# Antibody Fv design against SirA

The target was sporulation inhibitor of replication protein SirA from a Mollicutes bacterium.

Target sequence: MRVYYVFVVNDFFASFYNSKPSSLYKIFEQIYNLNKNDIVLGYRIFEQIAIPFNKTNVNEYIYNRHCMELSYSRNVNVHTIKNLYFDEISKLTVYNSHIKIKTNINYPTFIDSLRNFEKNIFVCDFINKDYFWLDKIKKETLV

Starting Fv, with heavy chain (HC) and light chain (LC) each numbered sequentially: VH: DVQLQESGPSLVKPSQTLSLTCSVTGDSVSSNSWSWIRKFPGNRLEYMGYVDYYGSTNYNPSLKSRISITRDTSKNQYYLDLNSVTTEDTATYYCANSGYRYWGQGTLVTVSA VL: DIVLTQSPATLSVTPGNSVSLSCRASQSNLFDAHWYQQKSHESPRLLIKAADVRVSGIPSRFSGSGSGTDFTLSINSVETEDFGMYFCQQPSYGTITFGGGTKLEIK

The two are predicted to dock like this:
Amino acid sequence: MRVYYVFVVNDFFASFYNSKPSSLYKIFEQIYNLNKNDIVLGYRIFEQIAIPFNKTNVNEYIYNRHCMELSYSRNVNVHTIKNLYFDEISKLTVYNSHIKIKTNINYPTFIDSLRNFEKNIFVCDFINKDYFWLDKIKKETLV
Amino acid sequence: DVQLQESGPSLVKPSQTLSLTCSVTGDSVSSNSWSWIRKFPGNRLEYMGYVDYYGSTNYNPSLKSRISITRDTSKNQYYLDLNSVTTEDTATYYCANSGYRYWGQGTLVTVSA
Amino acid sequence: DIVLTQSPATLSVTPGNSVSLSCRASQSNLFDAHWYQQKSHESPRLLIKAADVRVSGIPSRFSGSGSGTDFTLSINSVETEDFGMYFCQQPSYGTITFGGGTKLEIK
Repeated sequence: MRVYYVFVVNDFFASFYNSKPSSLYKIFEQIYNLNKNDIVLGYRIFEQIAIPFNKTNVNEYIYNRHCMELSYSRNVNVHTIKNLYFDEISKLTVYNSHIKIKTNINYPTFIDSLRNFEKNIFVCDFINKDYFWLDKIKKETLV
Repeated sequence: DVQLQESGPSLVKPSQTLSLTCSVTGDSVSSNSWSWIRKFPGNRLEYMGYVDYYGSTNYNPSLKSRISITRDTSKNQYYLDLNSVTTEDTATYYCANSGYRYWGQGTLVTVSA
Repeated sequence: DIVLTQSPATLSVTPGNSVSLSCRASQSNLFDAHWYQQKSHESPRLLIKAADVRVSGIPSRFSGSGSGTDFTLSINSVETEDFGMYFCQQPSYGTITFGGGTKLEIK
């Protein structure tokens, strides 16, 4: 079971970190691990790096790409794929600050769906310490 | 092959507005973020602000009350307006792209009565 | 706000020798520093980004290191074309800050 956090990085910071995603990951990882005493500092840094999602636009984008698929369902900001033929169970939740994807496979359909939504999509798996720019990853390389 | 070029007046009187244009070739103004930076006499660099590809801006807090950065995507240009200038605004003004890989040649603006 | 202090202000060196330039942030943040060269009558030139990533086309004698509050630019075997100003730059709390610069000059 994997949990992916998906962020849109503003173009200014993406331009400095496009060839060194490890440094950007460390910034997001430190924010993810902050205790409550440091939450205000973490939020200020996060707002400088990341662009908030327009939830309406993101939810409609995902819906329009998947609405004809029998494996897909949606409840407001929560999108689910249950594809028993390919053994995929994935849940995508849209927040203002990020998208969260819980999945049983390495490269869930929802990650591929987000590839063309926005420029500078950065993906983190904080449990497995894995990270990548979405536009720089091929489906086969996530295994 | 991205090129940036600053243009505008070289002399501005105190209390007036300093207005500069950056002309971009080899890239689209709507596809990137674009900055203004200035260098004072004595070789001190100061970040002034940027406009992102959505048209949103970030400004140096020290300038926030006086600065405006705008763009015109049809002309492939972006602009600096600095209000209520003083002699302390005398500097060489540079435009630059996101990541600061490409810079204009700079334009010296003198603020003098 | 975070102040970036570069030292020394002026560094005199004989070509062929190696040097290190210091950049210190007044308080810690999560960002790396970036390094620029500016020769007389030229625009700034990005050398090193994200503390230690050399920009394409920059000679291998330039290298960067550091984290937290302390960052270093190293130049191995300085060449005559390397003389000029060097600036560090770091994001801080909704803005961007440049250091005061180090002048590298011939001894």

Every structure and effect described here was predicted, and none was measured.

## CDR-L1 and CDR-L3

The first mutant changed F to W at LC position 31, where the phenylalanine packed against target F13, I27, I45, Q48 and I49. The predicted binding outlook was strongly negative. No reliable pose emerged, possibly because this largely hydrophobic pocket had no room for the larger indole. The starting design remained the current lead.

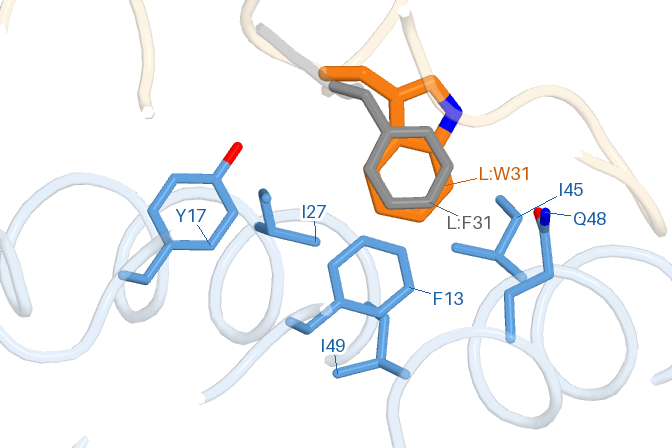
F to W at LC 31 near target F13, I27, I45, Q48 and I49, with the old side chain gray, the new one orange and the target blue. Only one of the repeated predictions is pictured each time, with dashes for its possible hydrogen bonds; some don't hold up in repeat predictions, and the text doesn't count them.

The next mutation was T to A at LC position 95, whose backbone hydrogen-bonded to target Q48. Its predicted effect on binding was neutral, and T stayed. Alanine kept the bond, although LC G94 lost its own to Q48. A main-chain contact presumably depended little on the side chain.

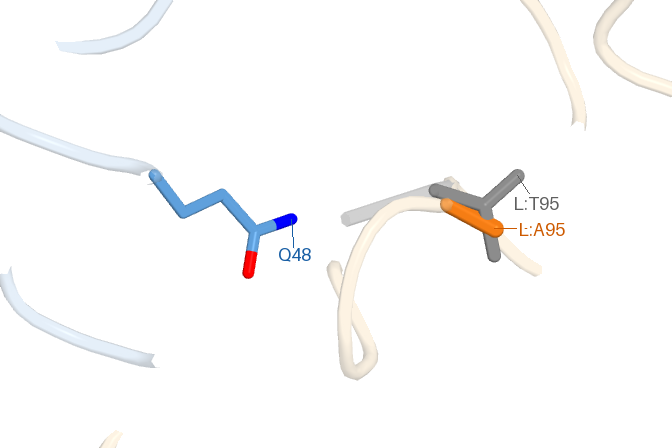
T to A at LC 95, beside target Q48.

## CDR-H3 and CDR-L2

HC position 99, which only grazed target F12, S15 and F16, went from G to D. The computed verdict was strongly detrimental, and the mutant was dropped. It gave no dependable pose. A carboxylate may have been hard to accommodate so close to the target helix.

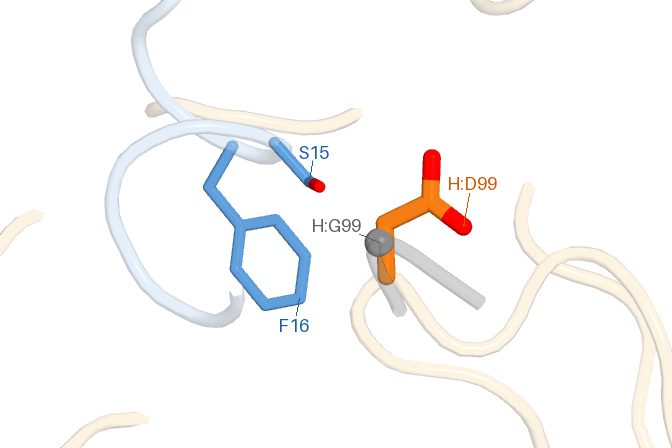
G to D at HC 99, with target S15 and F16.

Next door, Y became W at HC position 100, where the tyrosine lay against target F12 and F16. The predicted outlook was positive, and this mutant became the current lead. Tryptophan met the same phenylalanines, while HC Y53 lost its packing on target K119. The broader ring probably covered the aromatic patch more fully.

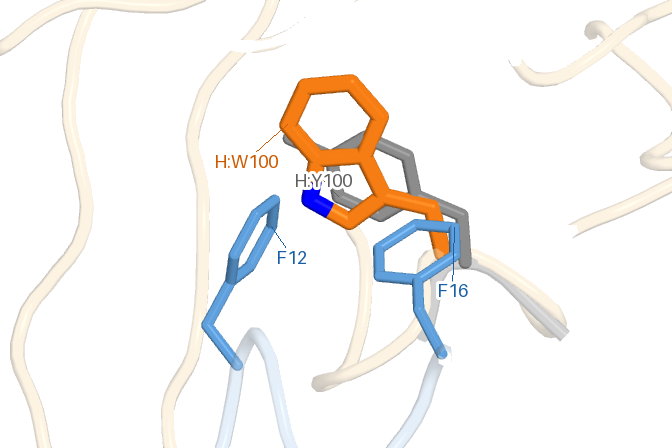
Y to W at HC 100, with target F12 and F16.

At LC position 53, V was changed to Y. The valine had rested on target K20. The modelled effect on binding was neutral, so V was retained. Tyrosine reached target S19 as well as K20, but LC L30 lost contact with target I27 and LC D32 lost a hydrogen bond to target Y17. The gain and losses may have cancelled.

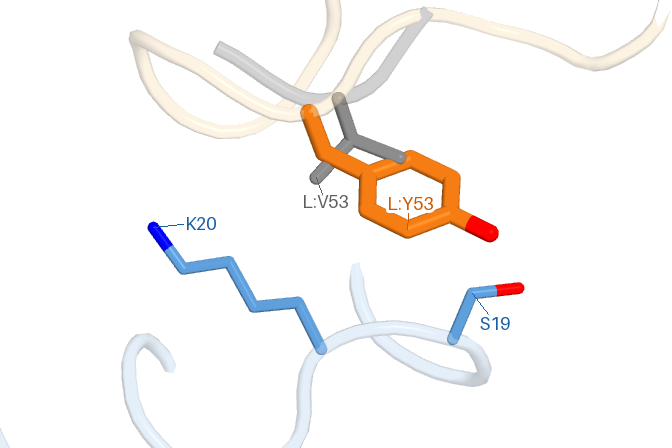
V to Y at LC 53, with target S19 and K20.

Another mutant put S in place of G at HC position 99, the residue skimming target F12, S15 and F16. The predicted verdict was detrimental, and G stayed. Serine only brushed S15 and F16, while HC N32 and Y53 gained contacts with target K119. These did not explain the decline, but even a small side chain might have strained the loop.

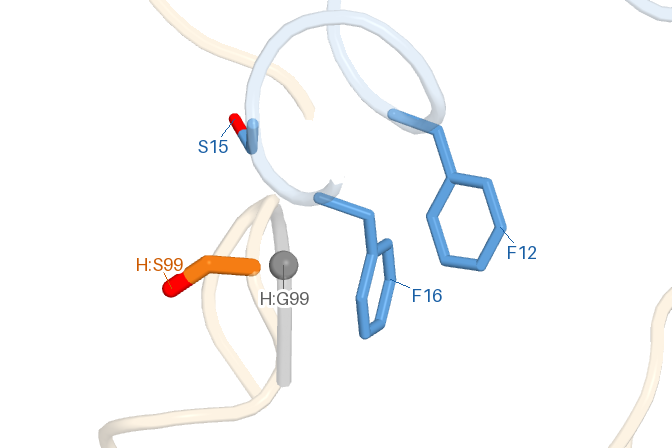
G to S at HC 99, with target F12, S15 and F16.

G to R at HC position 99 placed a long, positive side chain at the same lightly contacting spot. The computed outlook was strongly negative, and the current lead stood. No credible pose was found. With both charges faring badly, size or backbone geometry seemed a likelier cause than the sign of the charge.

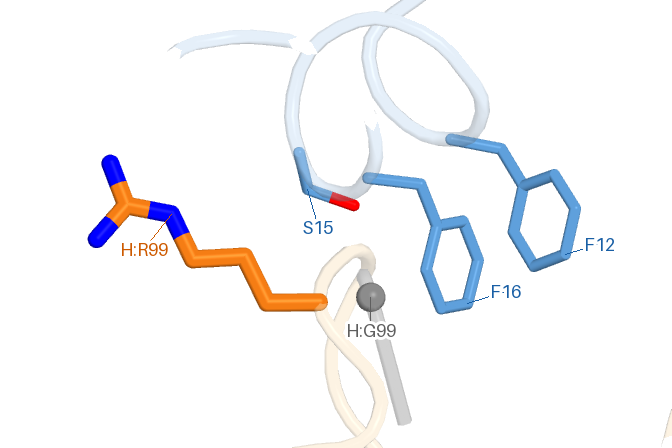
G to R at HC 99, with target F12, S15 and F16.

G to T at HC position 99 introduced a short, branched side chain beside that target helix. The predicted effect was strongly detrimental, so glycine was kept. The complex again could not be modelled with confidence. Serine, the smallest replacement, had cost least, suggesting a tight space or a backbone shape that favored glycine.

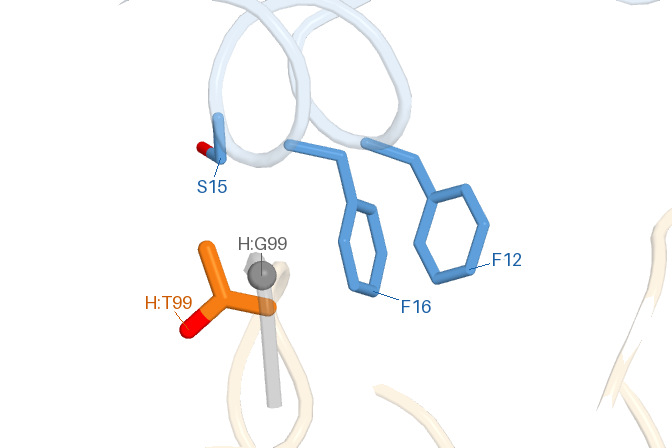
G to T at HC 99, with target F12, S15 and F16.

## CDR-H2 and CDR-L3

HC position 53 went from Y to R. In the current lead, this tyrosine made only glancing contact with target E118. The computed verdict was beneficial, and the mutant took over as the current lead, with W100 still in place. Arginine formed salt bridges with target D11 and E118, packed on target K119 and hydrogen-bonded to its backbone. Pairing with the acids apparently outweighed both the nearby positive charge of K119 and the loss of HC Y50 packing on target F12.

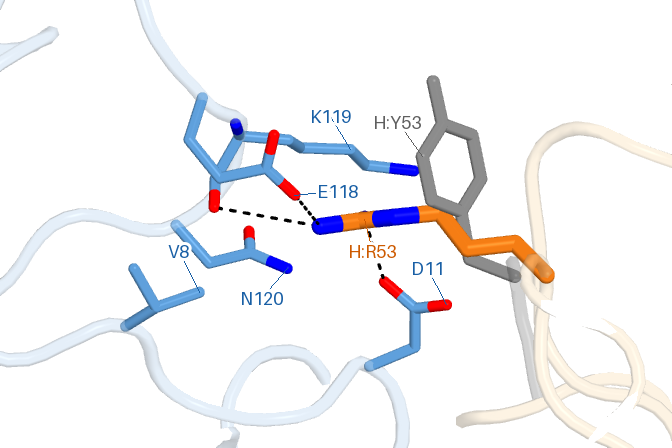
Y to R at HC 53, with target D11, E118 and K119.

Y was changed to F at LC position 93, which leaned on target L41. The predicted outlook was neutral, and Y stayed. Phenylalanine held L41, added target I45 and made a backbone hydrogen bond to target R44. The extra contacts brought no clear gain, and the hydroxyl appeared dispensable.

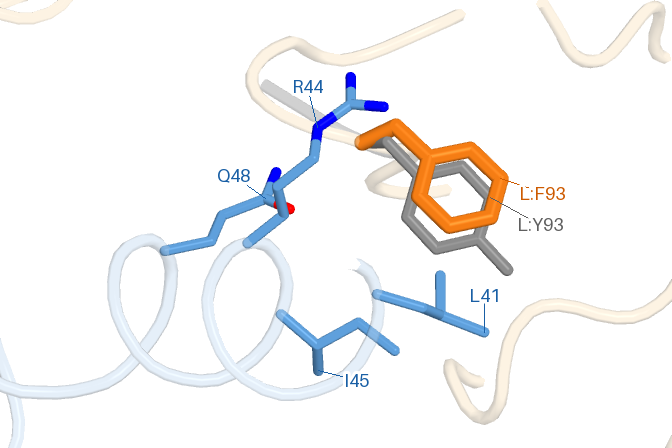
Y to F at LC 93, with target L41, R44 and I45.

R to H at HC position 53 replaced the arginine that bridged target D11 and E118 and lay against K119. The modelled effect on binding was detrimental, so R was kept. Histidine still packed on K119, and HC Y50 regained target F12, but hydrogen bonds replaced the salt bridges and the bond to the K119 backbone disappeared. Shorter and mostly uncharged, histidine probably suited the acidic pair less well.

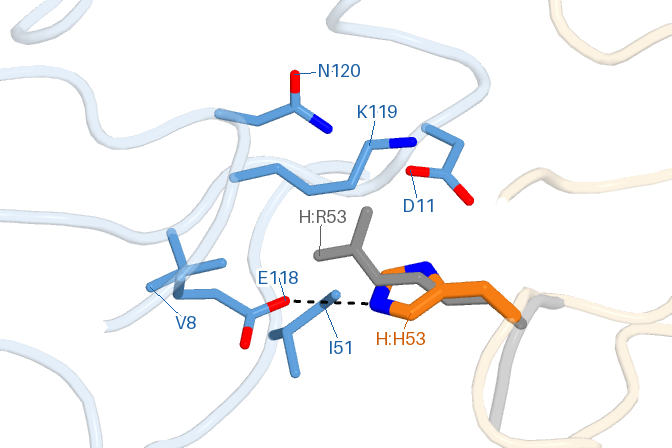
R to H at HC 53, with target D11, E118 and K119.

LC position 95, bonded through its backbone to target Q48, was changed from T to N. The predicted verdict was inconsequential, and the mutation was not carried forward. The bond persisted, and LC D32 picked up a hydrogen bond to target S23. As with alanine, the main chain seemed to do the work.

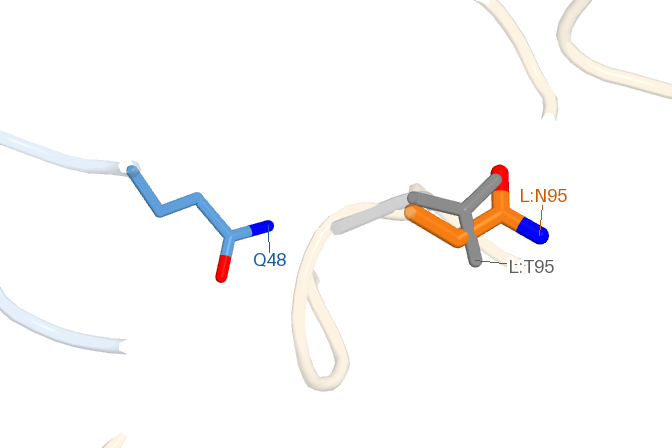
T to N at LC 95, beside target Q48.

## Contacts with target D11, S15 and K20

S became L at HC position 98, where the serine packed on target D11 and hydrogen-bonded to target S15. The computed outlook was negative, and S stayed. Leucine traded both contacts for target F12, which LC P91 now also touched, while HC W100 lost target F16. The bulky, nonpolar side chain likely sacrificed a useful hydrogen bond and disturbed the neighboring aromatic packing.

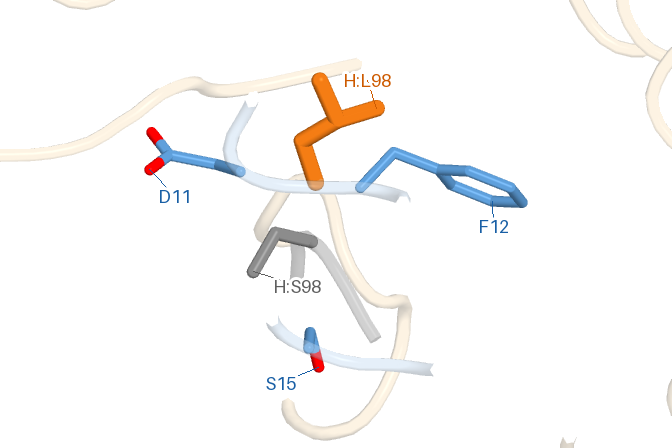
S to L at HC 98, with target D11, F12 and S15.

D was changed to E at LC position 52, a salt-bridge partner of target K20. The predicted effect on binding was neutral, leaving the current lead unchanged. Glutamate kept the bridge and packed on the lysine, while LC D32 gained a salt bridge to K20 and a hydrogen bond to target S23. The flexible lysine could probably reach an acid of either length.

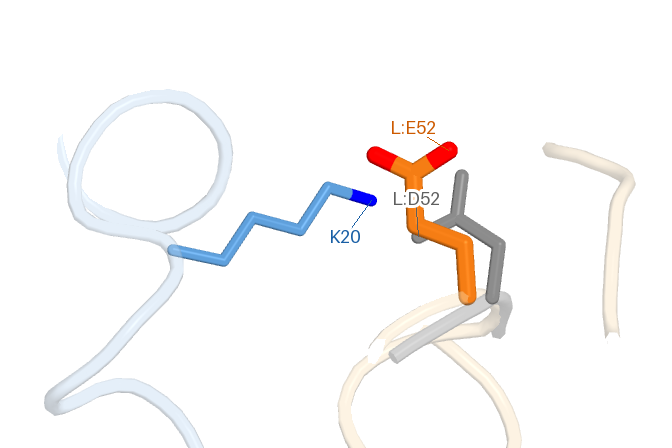
D to E at LC 52, beside target K20.

## What the SirA surface favored

The best design carried Y to W at HC position 100 and Y to R at HC position 53. It was predicted to bind far better than the starting Fv, with moderate confidence in the modelled interface.

Final sequence: VH: DVQLQESGPSLVKPSQTLSLTCSVTGDSVSSNSWSWIRKFPGNRLEYMGYVDRYGSTNYNPSLKSRISITRDTSKNQYYLDLNSVTTEDTATYYCANSGWRYWGQGTLVTVSA VL: DIVLTQSPATLSVTPGNSVSLSCRASQSNLFDAHWYQQKSHESPRLLIKAADVRVSGIPSRFSGSGSGTDFTLSINSVETEDFGMYFCQQPSYGTITFGGGTKLEIK

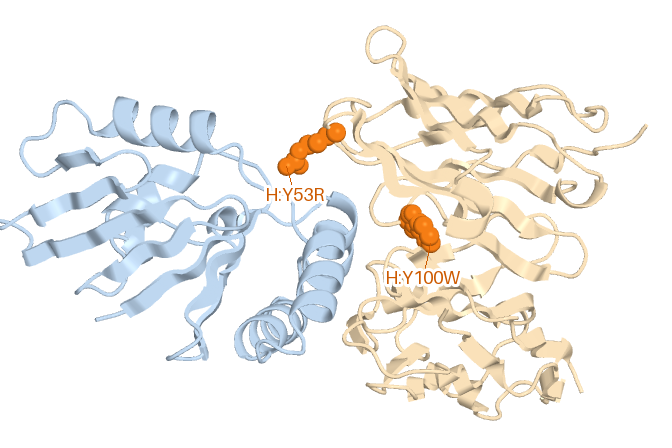
The final complex, with the target pale blue, the Fv pale orange and the side chains at HC 53 and 100 as orange spheres.

The predictions favored a broad aromatic at HC 100 over target F12 and F16, and a long, positive side chain at HC 53 between target D11 and E118. They also favored keeping a small hydrogen-bonding residue at HC 98 facing target S15, glycine at HC 99, and phenylalanine at LC 31 in the pocket around target F13, I27, I45 and I49.

Other sites were more permissive in the models. Either acid served at LC 52 opposite target K20, Y or F at LC 93, V or Y at LC 53, and T, A or N at LC 95. Added contacts alone did not ensure a predicted gain. The changes to avoid were adding a side chain at HC 99, enlarging the ring at LC 31, placing nonpolar bulk at HC 98 and giving up the positive charge at HC 53.